# Substitutions in a nanobody against PsbQ-like protein 3

A helical surface that mixes hydrocarbon side chains with lysines and glutamates poses a chemical problem: a binder must cover the nonpolar groups without stranding the charged ones away from water. The site considered here, on chloroplastic PsbQ-like protein 3 from lamiids, was such a surface. All structures and binding effects below were predicted by computation, and none was measured in a laboratory.

Target sequence: MEAISCQQTASGFDFGMTAPEQTLEEAESGIKGHAQSLIQVKELLEAESWNAAQKALRKSSAHLKQDMYTIIQAKPGSERPELRKLYSDLFNSVTRLDYAARDENVPRIWDCYGNVVSALSNILSRL

Starting nanobody: QVQLQESGGGLVQAGGSLRLSCAASGTLSDESLLGWYRQAPGKERELVASIVLNVLINYADSVKGRFTISRDNAKNTVYLQMNSLKPEDTAVYYCAVDNLLVPRSSGDYGYWGQGTQVTVSS

Folding the sequences together gives this model.
Amino acid sequence: MEAISCQQTASGFDFGMTAPEQTLEEAESGIKGHAQSLIQVKELLEAESWNAAQKALRKSSAHLKQDMYTIIQAKPGSERPELRKLYSDLFNSVTRLDYAARDENVPRIWDCYGNVVSALSNILSRL
Amino acid sequence: QVQLQESGGGLVQAGGSLRLSCAASGTLSDESLLGWYRQAPGKERELVASIVLNVLINYADSVKGRFTISRDNAKNTVYLQMNSLKPEDTAVYYCAVDNLLVPRSSGDYGYWGQGTQVTVSS
């Protein structure tokens, strides 16, 4: 495998080739669509499509992590500790939902999904 | 437990504007999907606009750019500002609340208002 082609690589940044960082404008314009995708995982949970739900959950989570990291880094330093706590609360709740879906534990899935929605609401209200 | 009451409907000329209000008797949580639906004679009820988590807004393609949904949490009220109205917008408009935290099969899934008539004349 060659990492030196004309294409971007994530691991090759230290020799002067870096992937473009997401800009604040890109993060702010994309975060609502990615949050909507996370909420829409509900449809797959209702259909009991556990593997598809996990894939959708992981995809939307990855996008949201990037968006939220970028936005939080642009905030005043005094706000960042609380925002990082809300960030952790959200993505820990996503992990718990992912485990509940892996285990196919229906009551726990719905409890965990509710926790994800609440954690998402909390951080979105502060960004 | 939550009761919804729509108001602001009526008769308006094409190109005109109306603002619908939906007052709730109880607290509307951020985890609820708040929506405006409409049903024209002989047609199925369709989503017009929705808002969830106070910031995630969707519109039907037929109303994009003309209608605006908004929410006033202090008044427990949801609004639909309807501009550039067309005869095709004639329908009974319903406010609805869907609880995101439960599956659609739950008895606590959602609540509907009684509806308000909007008639757009040529």
């Amino acid at each position: 495998m060659e990492a030196i082609s004309c294409q971007q690589t994530a691991s090759g940044f230290d020799f002067g080739m870096t992937a473009p960082e997401q800009t604040l404008e890109e993060a702010e314009s994309g975060i609502k669509g990615h949050a909507q995708s996370l909420i829409q995982v509900k449809e797959l949970l209702e259909a009991e499509s556990w593997n598809a739900a996990q894939k959708a959950l992981r995809k939307s989570s990855a996008h949201l992590k990037q968006d939220m990291y970028t936005i939080i880094q642009a905030k005043p330093g005094s706000e960042r500790p609380e925002l990082r706590k809300l960030y952790s609360d959200l993505f820990n709740s996503v992990t718990r939902l992912d485990y509940a879906a892996r285990d196919e534990n229906v009551p726990r899935i719905w409890d965990c999904y509710g926790n994800v929605v609440s954690a998402l609401s909390n951080i979105l209200s502060r960004l | 437990q939550v009761q919804l009451q729509e108001s602001g409907g009526g008769l308006v000329q094409a190109g005109g504007s109306l603002r619908l209000s939906c007052a709730a008797s109880g607290t509307l949580s951020d985890e609820s999907l708040l929506g405006w639906y409409r049903q024209a004679p002989g047609k199925e009820r369709e989503l017009v606009a929705s808002i969830v988590l106070n910031v995630l807004i969707n519109y039907a393609d037929s109303v994009k750019g003309r209608f605006t949904i908004s929410r006033d949490n202090a008044k427990n009220t949801v609004y639909l500002q309807m501009n550039s109205l067309k005869p095709e917008d004639t329908a009974v408009y319903y406010c609805a609340v869907d609880n995101l935290l439960v599956p659609r099969s739950s008895g606590d899934y959602g609540y509907w208002g009684q509806g308000t008539q909007v008639t757009v004349s040529s």

Residues are numbered sequentially along each chain, without an antibody numbering scheme. The nanobody met the target through its three binding loops, CDR1, CDR2 and CDR3. Every substitution was in the nanobody, and each mutant was built on and compared with the reference, the best design up to that point.

## Mutant 1: E31P, I57T, L101P

In CDR1, E31 touched target V117 and hydrogen-bonded to S118. L101 in CDR3 lay against target G114 and V117, while I57 in CDR2 had no steady partner.

The mutant ranked far worse. It had no reliable binding pose, so contacts could not explain the loss. Proline restricts the backbone, and adding it to two loops may have altered their shapes in this particular sequence.

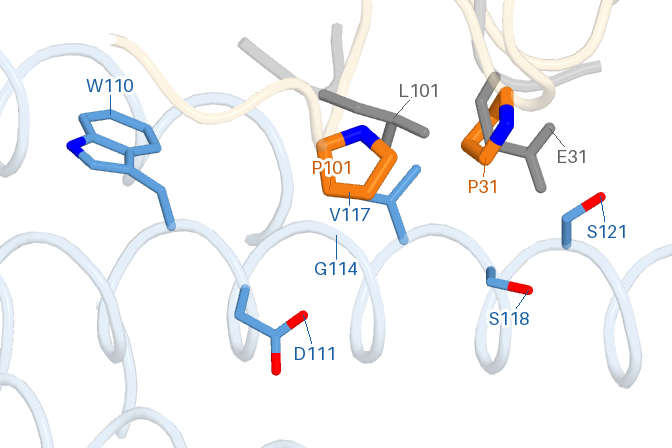
L101P and E31P near target G114, V117 and S118, with old side chains in gray, new ones in orange and target residues in blue. Each close-up shows one of several predicted models, with close polar atoms joined by dashes; some don't hold up in repeat predictions, and the text doesn't count them.

## Mutant 2: D30S, E31P, L33T

These substitutions all lay in CDR1, where E31 met target V117 and S118, and D30 and L33 made no lasting contact.

The combination was predicted to stabilize the complex and became the reference. P31 gave up the hydrogen bond but stayed against V117, and nanobody V55 gained contact with target L124. S30 and T33 remained off the interface. A nonpolar ring plausibly suited valine better than a carboxylate did, although no substitution could be credited alone.

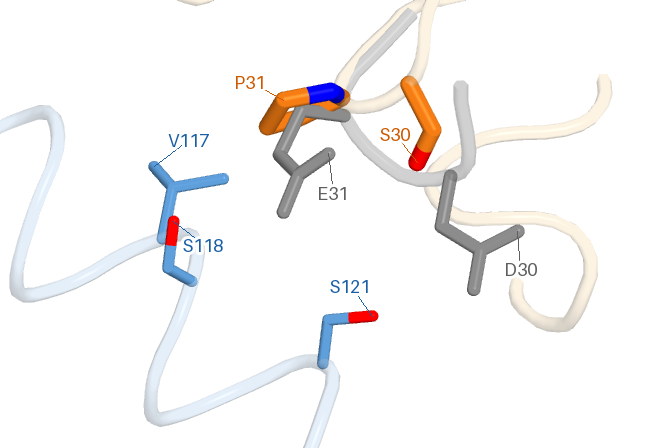
E31P and D30S beside target V117, S118 and S121.

## Mutant 3: L101P, S105R, D108E

Within CDR3, L101 rested on target G114, whereas S105 and D108 had no steady partners.

By the model, this mutant was much less likely to bind. Its position on the target was uncertain, leaving the effects of the proline, the added charge and the longer acid unresolved.

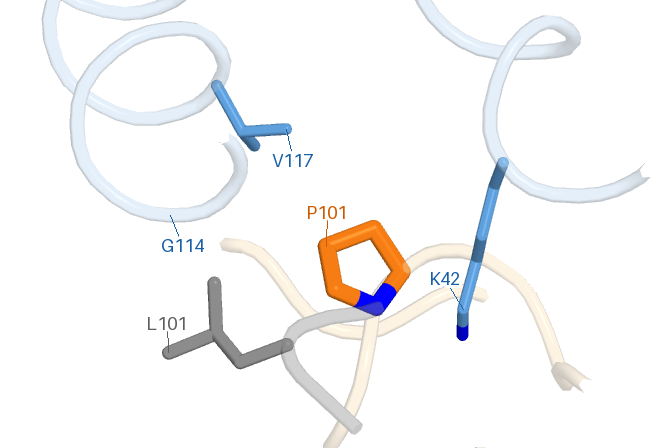
L101P laid onto the reference pose, near target K42, G114 and V117.

## Mutant 4: L53R, L56F, P103E

In CDR2, L53 covered target I39, L120 and S121, and L56 reached K32, A35, Q36 and L124. P103 in CDR3 lay against target W110.

These changes were predicted to be severely damaging, and no dependable pose emerged. Arginine and glutamate may have been costly to bury against nonpolar partners, and phenylalanine may have crowded its site.

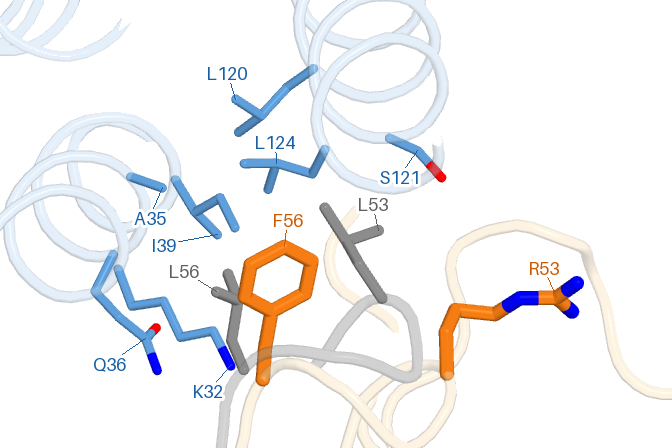
L56F and L53R laid onto the reference pose, among target K32, Q36, I39, L120 and L124.

## Mutant 5: N99D, L100F, P103K

The backbones of N99 and L100 in CDR3 hydrogen-bonded to target K42. L100 also touched V117, and P103 met W110.

A large destabilization of the complex was predicted. F100 reached target I39 and V117, and nanobody D98 formed a salt bridge with K42. However, positions 99 and 100 lost their backbone bonds to K42, nanobody R104 lost its own to E46, and K103 only grazed W110. The new contacts apparently could not compensate for loosening the loop.

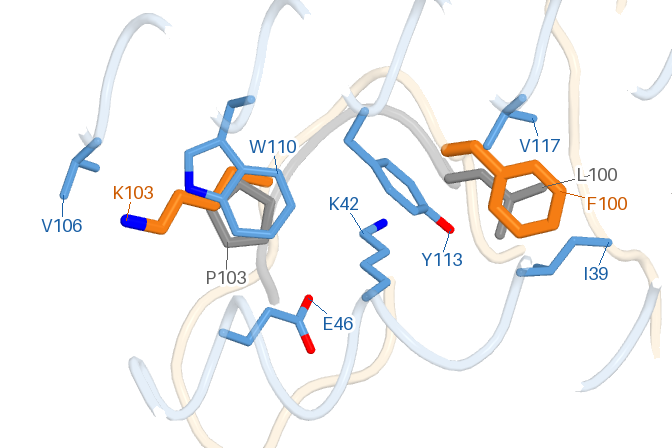
L100F and P103K with target I39, K42, E46, W110 and V117.

## Mutant 6: P31Y, L100Q, P103V

P31 and L100 both touched target V117, L100 also bonded to K42 through its backbone, and P103 rested on W110.

The mutant ranked far below the reference and could not be placed reliably. Glutamine brought a polar amide to a nonpolar contact, and valine lacked proline's backbone constraint; either might have contributed.

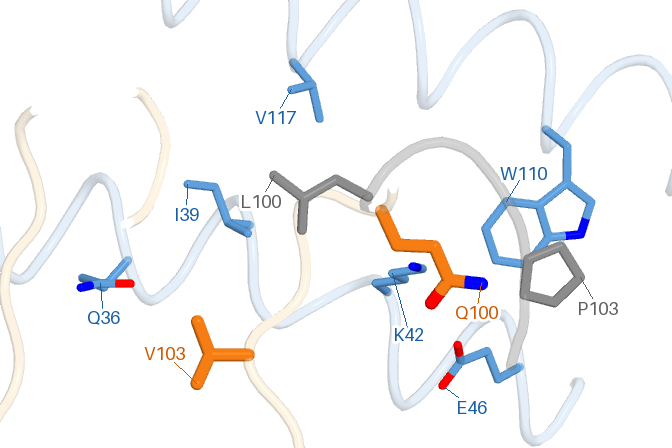
L100Q and P103V laid onto the reference pose, near target I39, K42, W110 and V117.

## Mutant 7: V52I, L100F, R104I

V52 in CDR2 touched target I39, and L100 met V117 and K42. R104 in CDR3 lay along target E46 and bonded to it through the backbone.

Binding became much less likely in the model, with no trustworthy pose. Isoleucine could not offer E46 a complementary charge, and the larger residues at 52 and 100 may have fitted poorly.

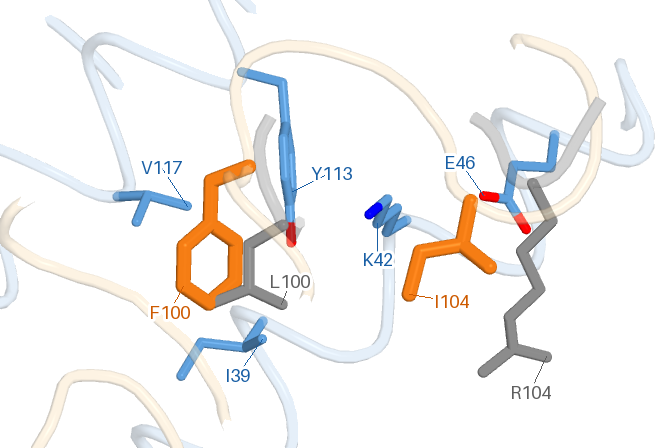
L100F and R104I near target I39, K42, E46 and V117.

## Mutant 8: V102T, P103I, R104Y

This CDR3 stretch spanned three target residues: the V102 backbone bonded to K42, P103 touched W110, and R104 engaged E46.

The substitutions were predicted to destabilize the complex greatly, and the binding geometry was unresolved. Threonine and isoleucine branch close to the backbone, so placing them together while removing the proline may have reshaped the loop.

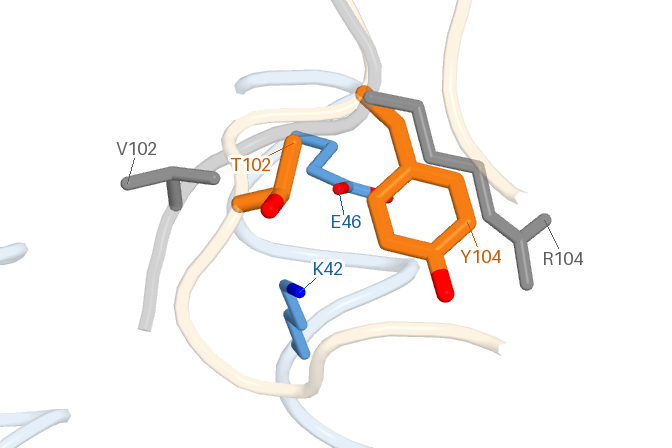
R104Y and V102T beside target K42 and E46.

## Mutant 9: V55S, L56A, P103N

V55 and L56 in CDR2 shared target L124, with L56 extending to K32, A35 and Q36. P103 contacted W110.

This mutant ranked much worse and lacked a credible pose. Each replacement was smaller or more polar, which probably left less hydrocarbon to cover the target.

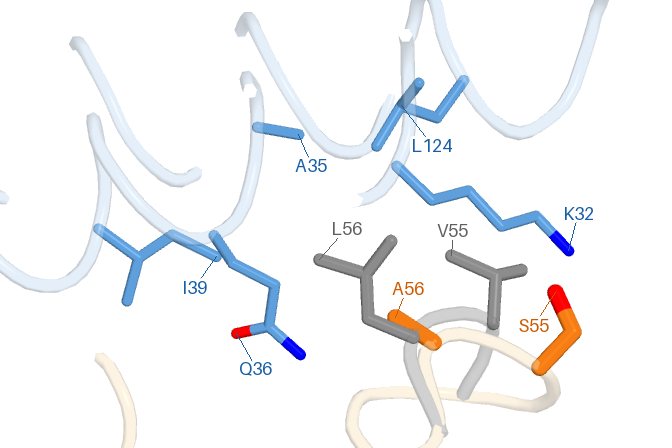
L56A and V55S laid onto the reference pose, near target K32, A35, Q36 and L124.

## Mutant 10: P31Y, S105R, S106G

P31 lay against target V117, while the two CDR3 serines had no regular contacts.

The changes were predicted to be tolerated, with about the same ranking, and the reference was retained. None of the new residues steadily touched the target, and nanobody N99 lost its backbone bond to K42. The contact at 31 thus seemed dispensable, and P31Y alone was unlikely to explain mutant 6.

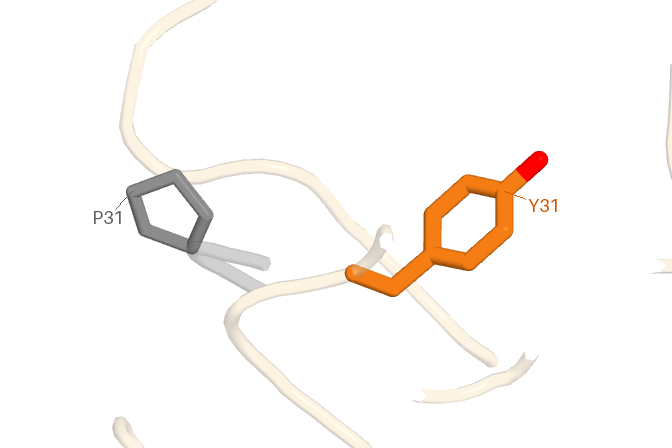
P31Y with the old binder laid onto the new pose, where no target residue was close enough to draw.

## Mutant 11: L56E, L100V, V102L

L56 occupied the patch between target K32 and L124. L100 touched V117 and, like V102, bonded to K42 through its backbone.

Heavy damage to binding was predicted, and no pose was convincing. Glutamate might have paired with K32, but it also brought charge toward A35 and L124. Exchanging leucine and valine preserved hydrophobicity in CDR3 while changing its shape.

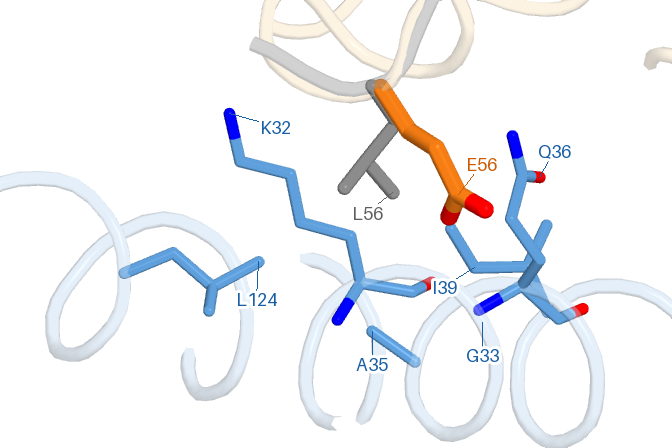
L56E laid onto the reference pose, among target K32, A35, Q36 and L124.

## Mutant 12: V52S, V55Q, V102W

V52 and V55 covered target I39 and L124 respectively, and the V102 backbone bonded to K42.

The model judged this mutant far less likely to bind and did not settle on a pose. Polar groups probably suited the CDR2 contacts poorly, and tryptophan may have been too bulky near K42.

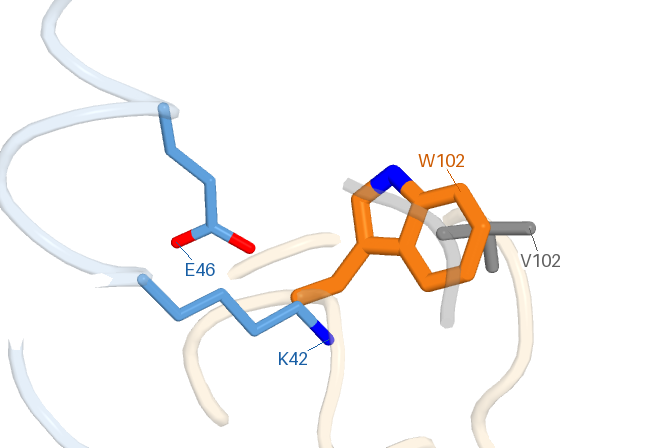
V102W laid onto the reference pose, beside target K42 and E46.

## Mutant 13: L100N, V102Q, R104V

L100 and V102 held target K42 through their backbones, L100 touched V117, and R104 met E46.

The ranking fell sharply, and the pose was indeterminate. Although backbone bonds do not require a particular side chain, the replacements may have changed the conformation that presented them.

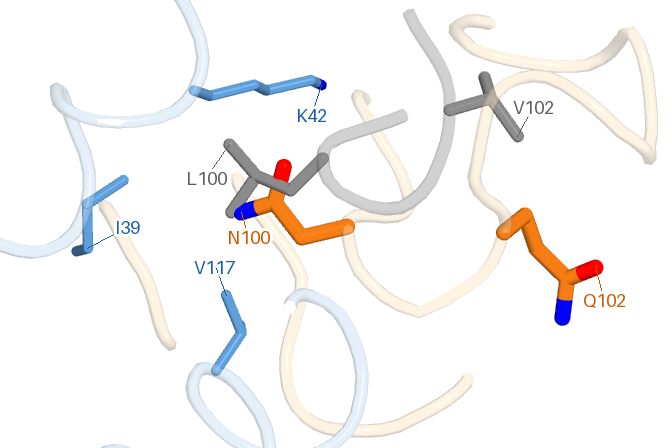
L100N and V102Q near target I39, K42 and V117.

## Mutant 14: N99Y, L100D, P103V

N99 and L100 made backbone bonds to target K42, while L100 and P103 covered V117 and W110.

The set was predicted to be strongly destabilizing and gave no reliable pose. Aspartate beside V117 was a plausible liability, but the accompanying substitutions prevented a firm assignment.

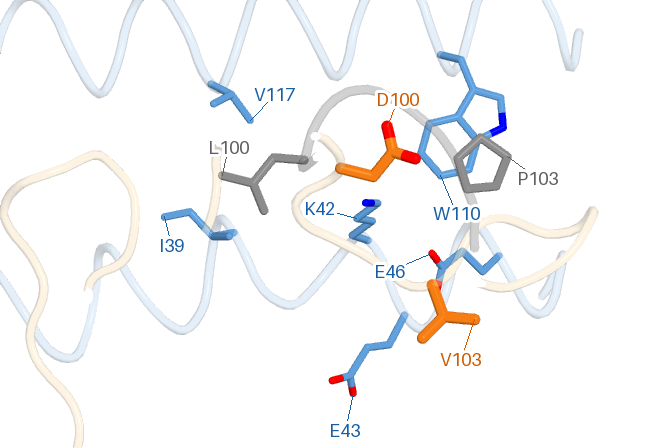
P103V and L100D laid onto the reference pose, near target I39, K42, W110 and V117.

## Mutant 15: I57T, L101P, G110D

L101 touched target G114. Nanobody I57 in CDR2 and G110 in CDR3 had no steady partners.

This combination was predicted to be advantageous and became the reference. P101 stayed on G114, while T57 and D110 made no lasting contact. Nanobody D98 gained a salt bridge with target K42, although R104 came close to that like-charged lysine and L56 left A35.

Glycine leaves a hollow on a helix that a compact proline ring could fill. Yet L101P had also appeared in mutants 1 and 3, so any benefit seemed to depend on context. Indeed, all of mutant 1's substitutions were now present, joined by D30S, L33T and G110D, none at a position in steady contact with the target.

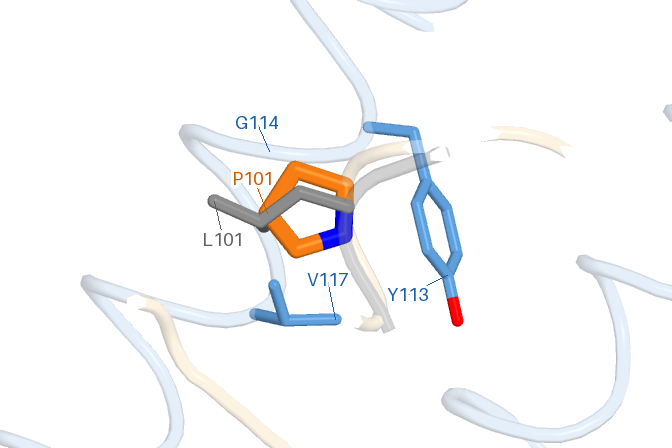
L101P against target Y113, G114 and V117.

## Mutant 16: S30G, P31F, P101L

In the new reference, P31 touched target V117 and S118, P101 met G114, and S30 had no steady partner.

The mutant ranked worse. F31 kept both contacts, but L101 lay on V117 instead of G114. Nanobody L56 regained target A35 and R104 moved away from K42, while the V55 contact with L124 and the D98 salt bridge disappeared. The longer leucine may have shifted the binder's seating.

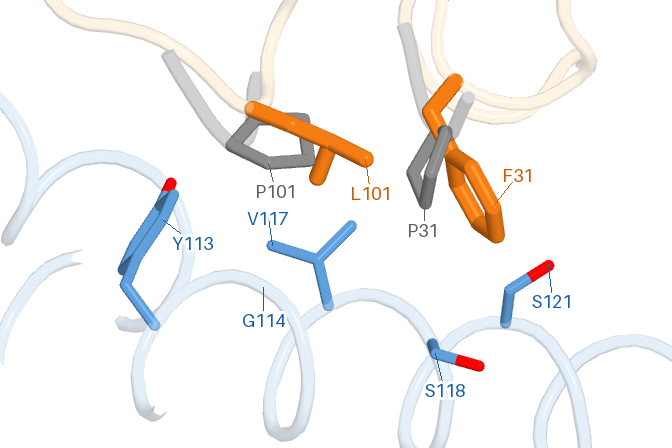
P101L and P31F near target G114, V117 and S118.

## Mutant 17: T33L, P101L, D108E

P101 rested on target G114, whereas nanobody T33 and D108 made no steady contact.

By the model, binding was less likely. L101 scarcely reached G114, and L33 and E108 stayed off the interface. L56 recovered target A35, but V52 and L53 lost I39, and V55 lost L124. Both mutants restoring L101 had thus lost CDR2 contacts, which supported proline in this background without isolating its effect.

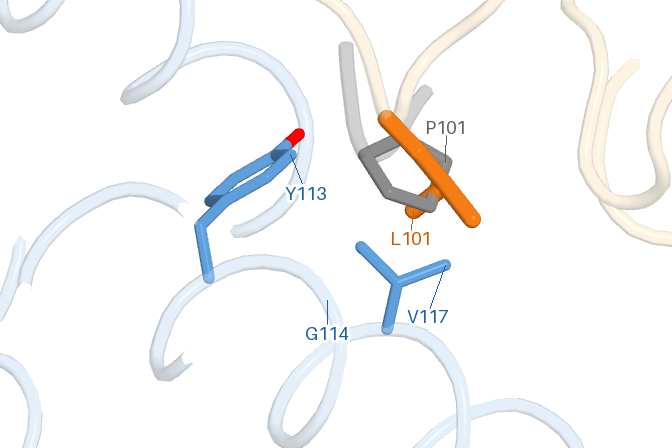
P101L beside target Y113, G114 and V117.

## The final design

Mutant 15 was the best design, carrying D30S, E31P, L33T, I57T, L101P and G110D. It ranked far better than the starting nanobody, although its predicted interface was only moderately confident.

Final nanobody: QVQLQESGGGLVQAGGSLRLSCAASGTLSSPSTLGWYRQAPGKERELVASIVLNVLTNYADSVKGRFTISRDNAKNTVYLQMNSLKPEDTAVYYCAVDNLPVPRSSGDYDYWGQGTQVTVSS

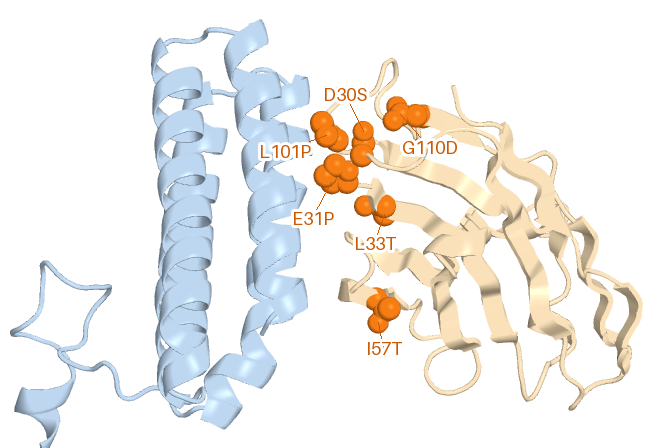
The final complex, with the target in pale blue, the binder in pale orange and side chains that differ from the start as orange spheres.

## What the predictions favored at this site

The predictions favored moderately sized aliphatic side chains in CDR2: V52 and L53 on target I39, with L53 reaching L120 and S121, and V55 and L56 on L124. Nanobody N58 added a hydrogen bond to target Q36.

In CDR3, they favored a loop that presented the backbones of N99, L100 and V102 to target K42, supported by an acidic D98. Leucine at 100 covered target I39, prolines at 101 and 103 met G114 and W110, and arginine at 104 formed a backbone bond and salt bridge with E46. Proline at 101 was favored only in some backgrounds. Position 31 was more permissive, although the best design had proline there against target V117 and S118.

The changes to avoid were charged, polar or bulky replacements at the nonpolar CDR2 contacts, and disturbance of L100, V102, P103 or R104. Every mutant that altered these positions ranked far worse, but substitutions always came in groups, so the evidence applied more firmly to the set than to any single residue.